User: The target is 3-dehydroquinate dehydratase from a Hydrogenedentes bacterium: MIHIGQIALDGSPRIAVPFRDGNDPASIARAVELGMHIAELRIDQFANRGADHVLDEIAKFKGIPVLATIRSAAEGGNWADNDEIRFDLYKRILPHVDAVDIELSSKAIVSDVVSAAHAHGKPVVLSFHDFAKTPPLDALNAIARDARDAGADIAKVAAMCHSQDDVRALTRFTLDNAEEGVVVVGMGPIGVATRVLFPALGSLFTFAAYGEGTAPGQLQLEQMAEIFAEIYPN

The starting nanobody, numbered sequentially, is: QVQLVESGGGLVQAGGSLRLSCAASGIEVKFFDWAWYRQDPGKQRALVARIDTRGSTKYDDSVKGRFTISRDNAKNTVHLQMNSLKPEDTAVYYCNAEVDGFIASYWGQGTQVTVSS

Computed backbone of the complex, before any changes:
């Protein structure tokens, strides 16, 4: 059973919310009240990425499960510095966070990040993003297999959906890989249903927006929590 | 492969106009929020204009009424019409595509705008 901090990823639907730095503690507490289970800290998006500042921001989430992500520019993040500096930051934060995410494509450091996280007893999300399309099912299955071979506790796949056939491919992928730890997100307006349905299919957590505006294919945290109360009783 | 290519920059006299274009490949512009940022010499990138997927726009106060962001879904391009240009508008201008808020972001390589006195 995978845990992120005190939360067991046990088939109960879990909502992760991404955050930048500069958070007001009262706003964080409100996100918990609205139904957030996991805070994803997008450290690549912090205005100040110095290790001491990052640790101060992490401390604001005491008692809340934290997934820390330093997203590579190659997969839509804001980290363009060299990977040695990125790995050093992962090492500094690992004692203070509950899980980490790194891209399977980050070949220079993925093994080192997996090893460091496991040495701290922390699970690793190995992630893949396709912002243009949904790859075919056999390619998605190969990505999940490569993530497991690289030491992933969770394989995360996020893909842009252009039709219901893409949603069906992600559905099959989720079912085929549910027993081995996956998070699966269909992006764009057509993919909205994946964010609320896929926990029932074995996706270990999903993502909601909190705060400003809704992009197509996103749900605000409160909206998602209301839907979950209706479709996942208890 | 996602690629954003800016064009339309250059040298212009104060009071003049330029139209910047951002051509997208590998993604469809209708599925993304779009923005133009500018980077003054020696400083961080600053938001100039934003358009979301619903067509709602937002502008920095220094450019309101002079600049207009728009997109053309058929040509898969995003534009910044810049009128009444001032020397303080001199910067490198970048187009930016975002999906799921700040979860994913793509940037062009930038185009220089120089406004002479």
């Amino acid at each position: 059973m995978i845990h992120i901090g005190q939360i067991a990823l046990d088939g109960s639907p879990r909502i992760a919310v991404p955050f930048r730095d500069g958070n007001d503690p009262a706003s964080i507490a409100r996100a918990v009240e609205l139904g957030m289970h996991i805070a994803e800290l997008r450290i690549d998006q912090f205005a100040n990425r110095g290790a001491d500042h990052v640790l101060d921001e992490i401390a604001k989430f005491k008692g809340i499960p934290v997934l820390a992500t330093i997203r590579s520019a190659a997969e839509g993040g804001n980290w363009a510095d060299n990977d040695e500096i990125r790995f050093d930051l992962y090492k500094r934060i690992l004692p203070h966070v509950d899980a980490v995410d790194i891209e399977l494509s980050s070949k220079a450091i993925v093994s080192d990040v997996v090893s460091a996280a496991h040495a701290h007893g922390k699970p690793v999300v190995l992630s893949f993003h396709d912002f243009a399309k949904t790859p075919p099912l056999d390619a998605l299955n190969a990505i999940a297999r490569d993530a497991r071979d690289a030491g992933a506790d969770i394989a995360k796949v996020a893909a842009m959906c252009h039709s219901q056939d893409d949603v069906r491919a992600l559905t099959r992928f989720t079912l085929d890989n549910a027993e081995e730890g996956v998070v699966v997100v269909g992006m764009g307006p057509i993919g909205v249903a994946t964010r609320v349905l896929f926990p029932a299919l074995g996706s270990l957590f999903t993502f909601a927006a909190y705060g400003e505006g809704t992009a197509p294919g996103q749900l605000q945290l409160e909206q998602m929590a209301e839907i979950f109360a209706e479709i996942y009783p208890n | 492969q996602v690629q954003l290519v800016e064009s339309g920059g250059g040298l212009v006299q104060a009071g003049g106009s330029l139209r910047l274009s951002c051509a997208a490949s590998g993604i469809e512009v209708k599925f993304f929020d779009w923005a133009w940022y500018r980077q003054d010499p020696g400083k961080q990138r600053a938001l100039v204009a934003r358009i979301d997927t619903r067509g709602s726009t937002k502008y920095d106060d220094s450019v309101k009424g002079r600049f207009t962001i728009s997109r053309d879904n058929a040509k898969n391009t995003v534009h910044l019409q810049m009128n009444s240009l001032k020397p303080e508008d001199t910067a490198v201008y970048y187009c930016n595509a975002e999906v799921d808020g700040f979860i994913a972001s793509y940037w062009g390589q930038g185009t220089q705008v120089t406004v002479s006195s």

Expert: All structures and effects on binding here are computed predictions, not measurements.

User: Classify the effect of nanobody mutations E28Y/F31L/F102A on affinity: enhancing, neutral, or detrimental?

Expert: Strongly detrimental, by prediction. Originally, E28 and F31 in CDR1 lie against target H162, while F102 in CDR3 nestles among target P18, F19, R20, R42 and Q45. The mutant cannot be placed reliably. Removing the F102 ring is a plausible cause, though the other mutations may contribute.

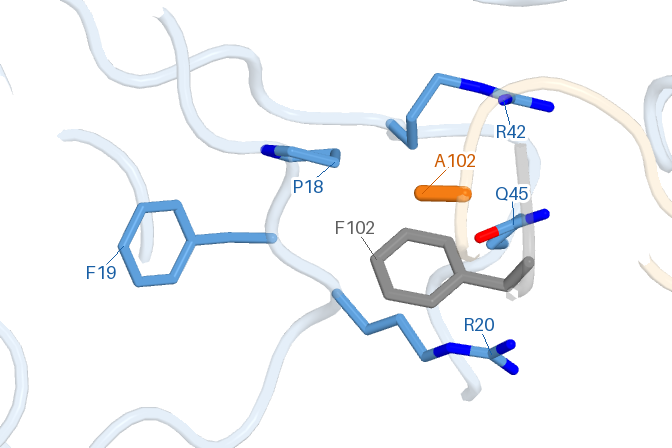
F102A beside target P18, F19, R20, R42 and Q45, with the old side chain gray, the new one orange and target residues blue. Only one of the repeated predictions is pictured each time, with dashes for its possible hydrogen bonds; only those that persist from model to model count as bonds in the text.

User: Can I order D100L without worrying about losing binding?

Expert: No, predicted binding drops sharply. D100 in CDR3 forms a salt bridge with target R195 and a backbone hydrogen bond to target Q218. Leucine is similar in size but cannot pair with arginine's charge, which may explain why no dependable binding arrangement emerges.

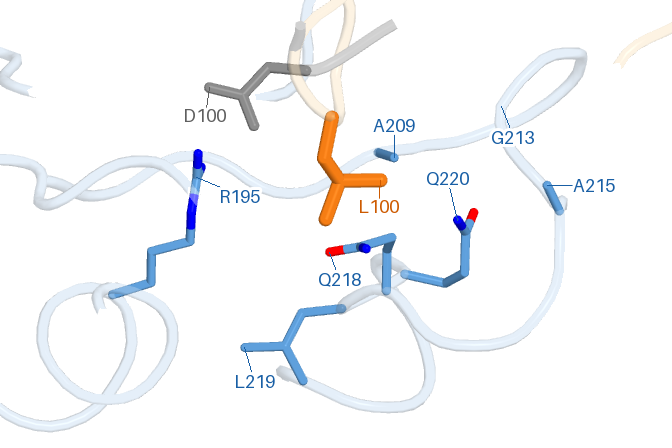
D100L near target R195, A215 and Q218.

User: Can F31W/S105Q out-bind the incumbent, still the starting design?

Expert: Yes, it is predicted to, and it becomes the incumbent. W31 keeps contact with target M160 and H162, trades P189 for I190, and hydrogen-bonds to H162, which phenylalanine's ring cannot do. Q105 retains serine's main-chain bond to target G76. The contacts point toward W31, but neither mutation is tested alone.

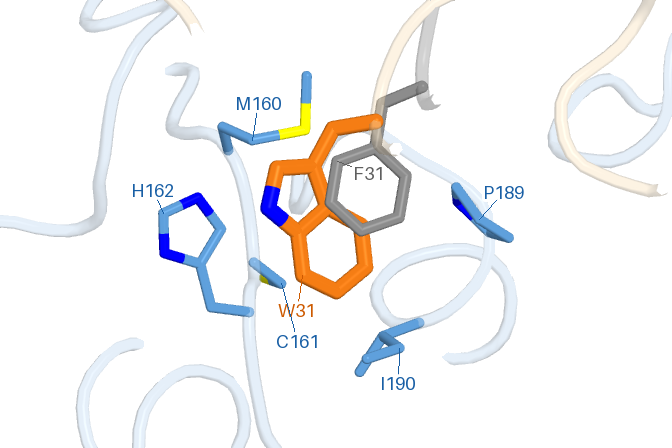
F31W beside target M160, H162, P189 and I190.

User: If we introduce D100L into this new incumbent, should we expect improvement?

Expert: No, expect a steep decline. Aspartate still pairs with target R195 here, and with leucine the nanobody's placement again becomes uncertain. F31W/S105Q apparently cannot compensate.

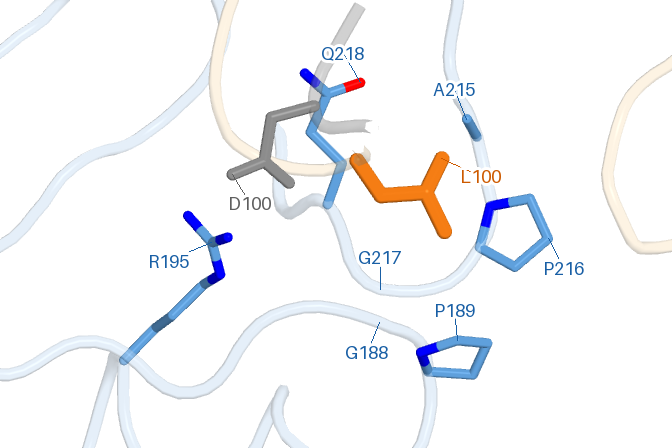
D100L near target G188, R195 and Q218.

User: Any binding benefit from D100N?

Expert: None, it is a predicted liability. N100 touches target Q218 but loses the backbone bond to it and the salt bridge to target R195. Asparagine nearly matches aspartate's shape, suggesting that the charge matters. Its polarity may explain why it costs less than leucine.

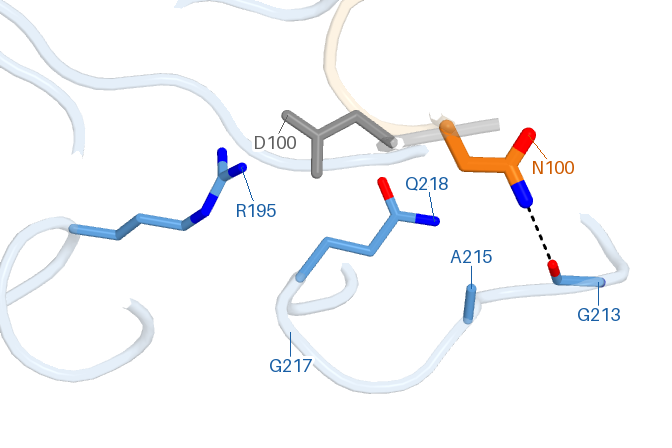
D100N near target R195, G217 and Q218.

User: How would you classify F32W/I103E/A104G: enhancing, neutral, or detrimental?

Expert: Enhancing, as modelled, so all three mutations join the incumbent. E103 gives up isoleucine's contact with target P18 for a salt bridge to target K156, keeping its backbone bond to target R42. W32 meets target F131 and M160 as phenylalanine does, while G104, lacking alanine's methyl, only grazes F131. Binder D100 also gains contact with target M187 and a hydrogen bond to the target's G188 backbone. The new charge pair is an appealing explanation, but its contribution is not isolated.

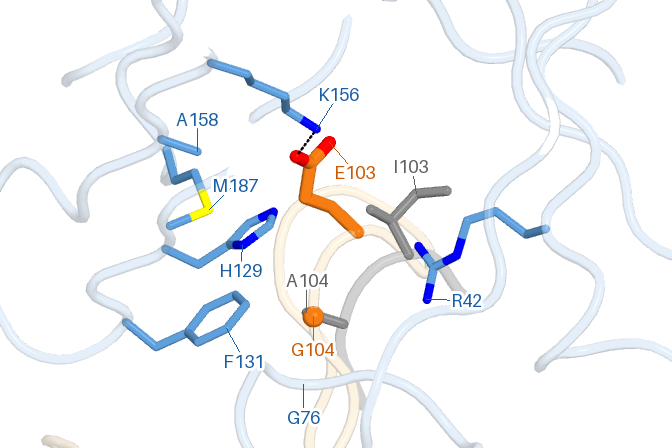
I103E/A104G among target R42, G76, F131 and K156.

User: Is D33W/V99I/D100T safe to order without losing binding?

Expert: No, binding is expected to fall a long way. W33 rests on target T214, A215 and P216, a loop that aspartate only brushes. However, I99 loses target M187, and T100 loses target M187, G188 and R195. The missing carboxylate probably contributes, given D100N and D100L, and the added aromatic contact does not rescue the mutant.

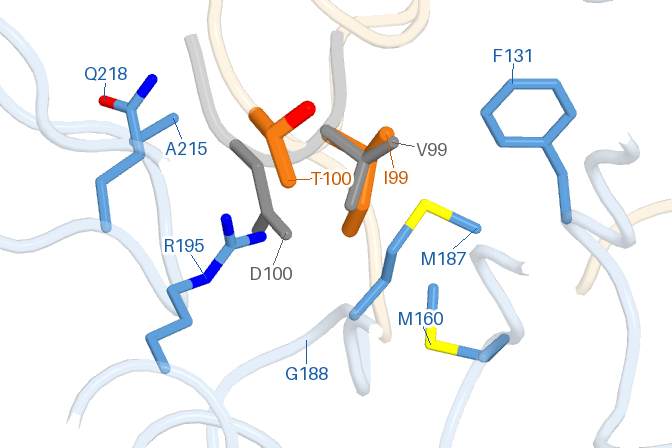
V99I/D100T near target F131, M160, M187, R195 and Q218.

User: Can F102L/G104N out-bind the incumbent?

Expert: No, it falls short in the prediction. L102 keeps target P18 and F19 and the backbone bond to R42, but lacks the ring's packing against R20, R42 and Q45. N104 presses more closely on target F131, and binder E103 loses its salt bridge. Either the smaller surface at 102 or the added bulk at 104 could be responsible.

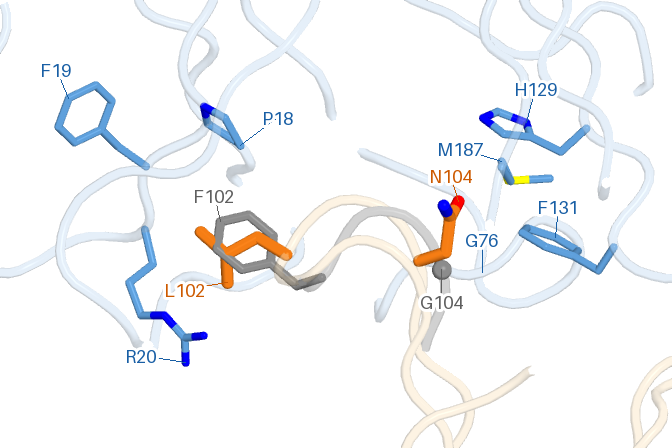
F102L/G104N near target P18, F19, R20, G76 and F131.

User: If we introduce G101R/G104L, should the binder improve?

Expert: No, expect a large decline. In the incumbent, G101 makes a backbone hydrogen bond to target Q218, and G104 skims target G76 and F131. The mutant has no trustworthy placement, so its contacts offer no explanation. Bulky replacements for glycine may crowd CDR3 or restrict how it bends.

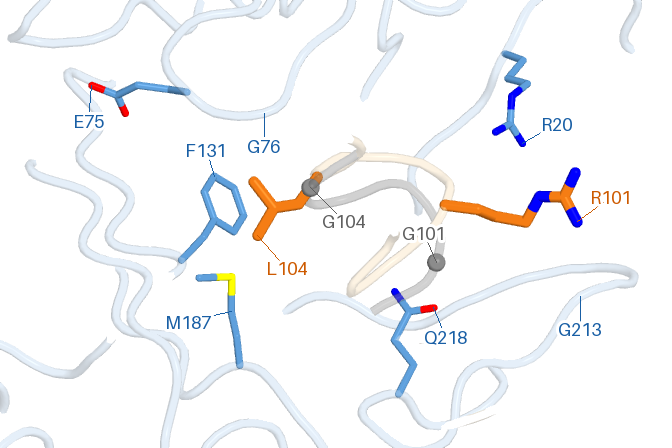
G101R/G104L laid onto the incumbent's pose, near target R20, G76, F131 and Q218.

User: Any binding benefit from Y106F?

Expert: Yes, a predicted benefit, and the mutation is carried forward. This CDR3 ring still lies against target G76 and F131, while tyrosine's hydrogen bond to the G76 backbone disappears. The contacts do not explain the gain. Possibly that bond does not repay the cost of taking a hydroxyl out of water.

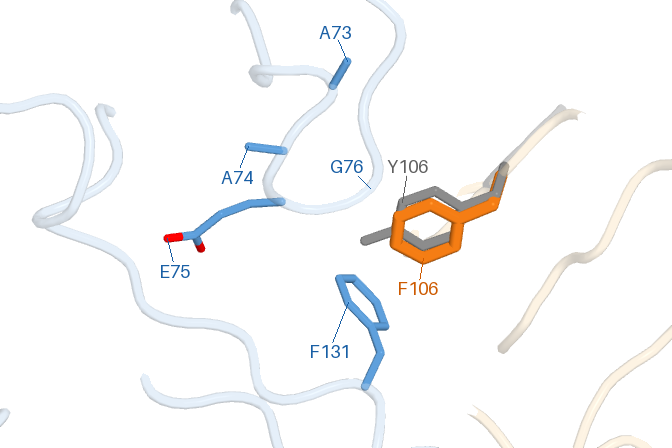
Y106F beside target A74, G76 and F131.

User: Is D33T enhancing, neutral, or detrimental for affinity?

Expert: Neutral, by prediction, so the incumbent keeps D33. Aspartate lightly touches target A215 and P216, and threonine just reaches A215. This CDR1 position seems too peripheral for the swap to matter.

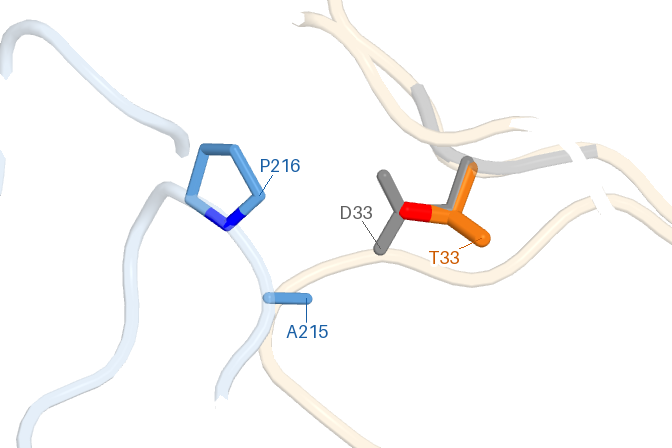
D33T beside target A215 and P216.

User: Can I order D100L on the current incumbent without risking binding?

Expert: No, computed binding drops heavily. This time leucine has a defined position, against target A215 and Q218. Gone are aspartate's links to target M187, G188 and R195, along with the bridge from binder E103 to target K156. D100 may therefore help position the surrounding loop.

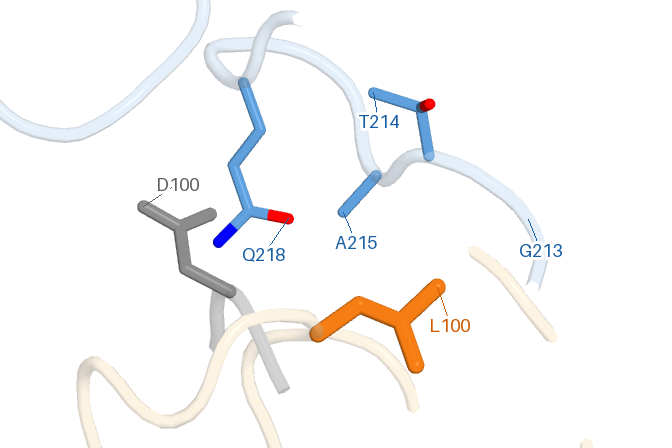
D100L near target A215 and Q218, with the incumbent laid onto the mutant's pose.

User: Can R54D/D100L out-bind the incumbent?

Expert: No, it is predicted to fall far short. R54 in CDR2 leans on target P216, whereas D54 finds no lasting partner. L100 again sits by target A215 and Q218, and the salt bridges to target R195 and K156 vanish. D100L alone is already very costly, so the effect of R54D is unclear.

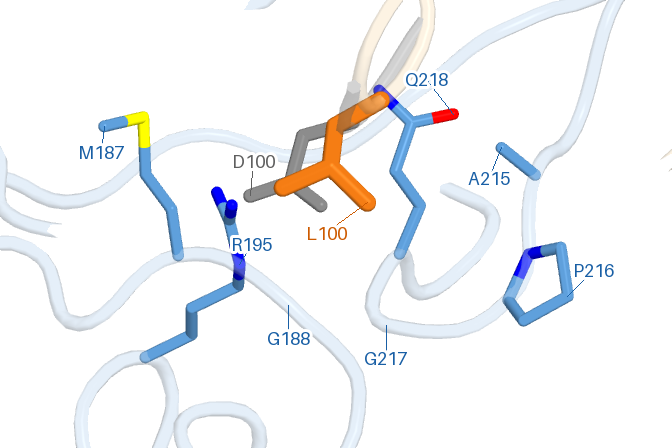
D100L among target M187, G188, R195, A215 and Q218.

User: If we introduce G104T, should we expect improvement?

Expert: No, expect a decline. Threonine makes firmer contact with target F131, but binder V99 loses that ring and binder F102 loses its backbone bond to target R42. Binder E103 also ends up near the like-charged target E40. The branched side chain seems to shift the loop at its neighbors' expense.

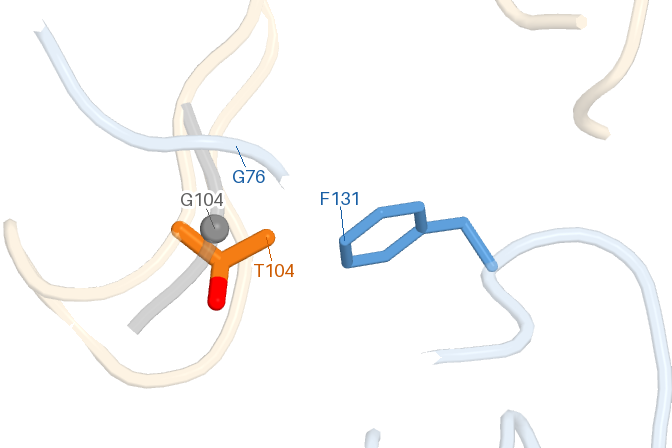
G104T beside target G76 and F131.

User: Which design is best overall?

Expert: The incumbent carrying F31W/F32W/I103E/A104G/S105Q/Y106F, with a confidently modelled interface and far better predicted binding than the start: QVQLVESGGGLVQAGGSLRLSCAASGIEVKWWDWAWYRQDPGKQRALVARIDTRGSTKYDDSVKGRFTISRDNAKNTVHLQMNSLKPEDTAVYYCNAEVDGFEGQFWGQGTQVTVSS

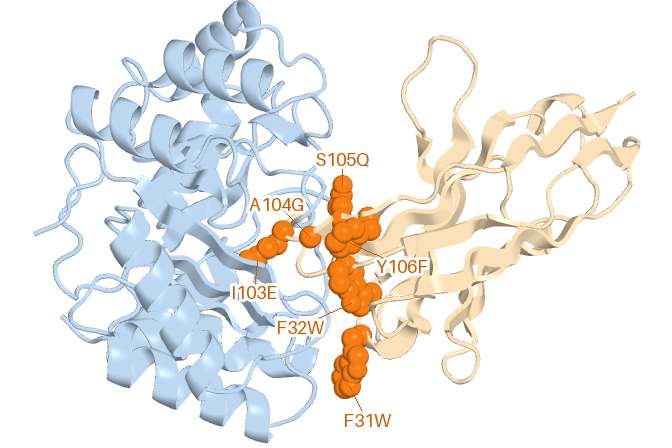
The final complex, with the target pale blue, the nanobody pale orange and side chains that differ from the start as orange spheres.

User: What does this target want from a binder?

Expert: The predictions favor a CDR3 that combines acidic and aromatic side chains. The clearest case is aspartate at 100, facing target R195, since every replacement tried fares worse. Phenylalanine beats tyrosine at 106, against target G76 and F131. Glutamate at 103 for target K156, phenylalanine at 102 for the patch around target P18 and R42, and tryptophan at CDR1 position 31 for target M160 and H162 also look favorable, though that evidence comes from combined mutations.

The predictions argue against removing the charge at 100, adding bulk at glycine 104 and, less certainly, shrinking F102 or enlarging G101. Extra local contact appears to be a poor trade when it disturbs the loop's salt bridges and backbone bonds.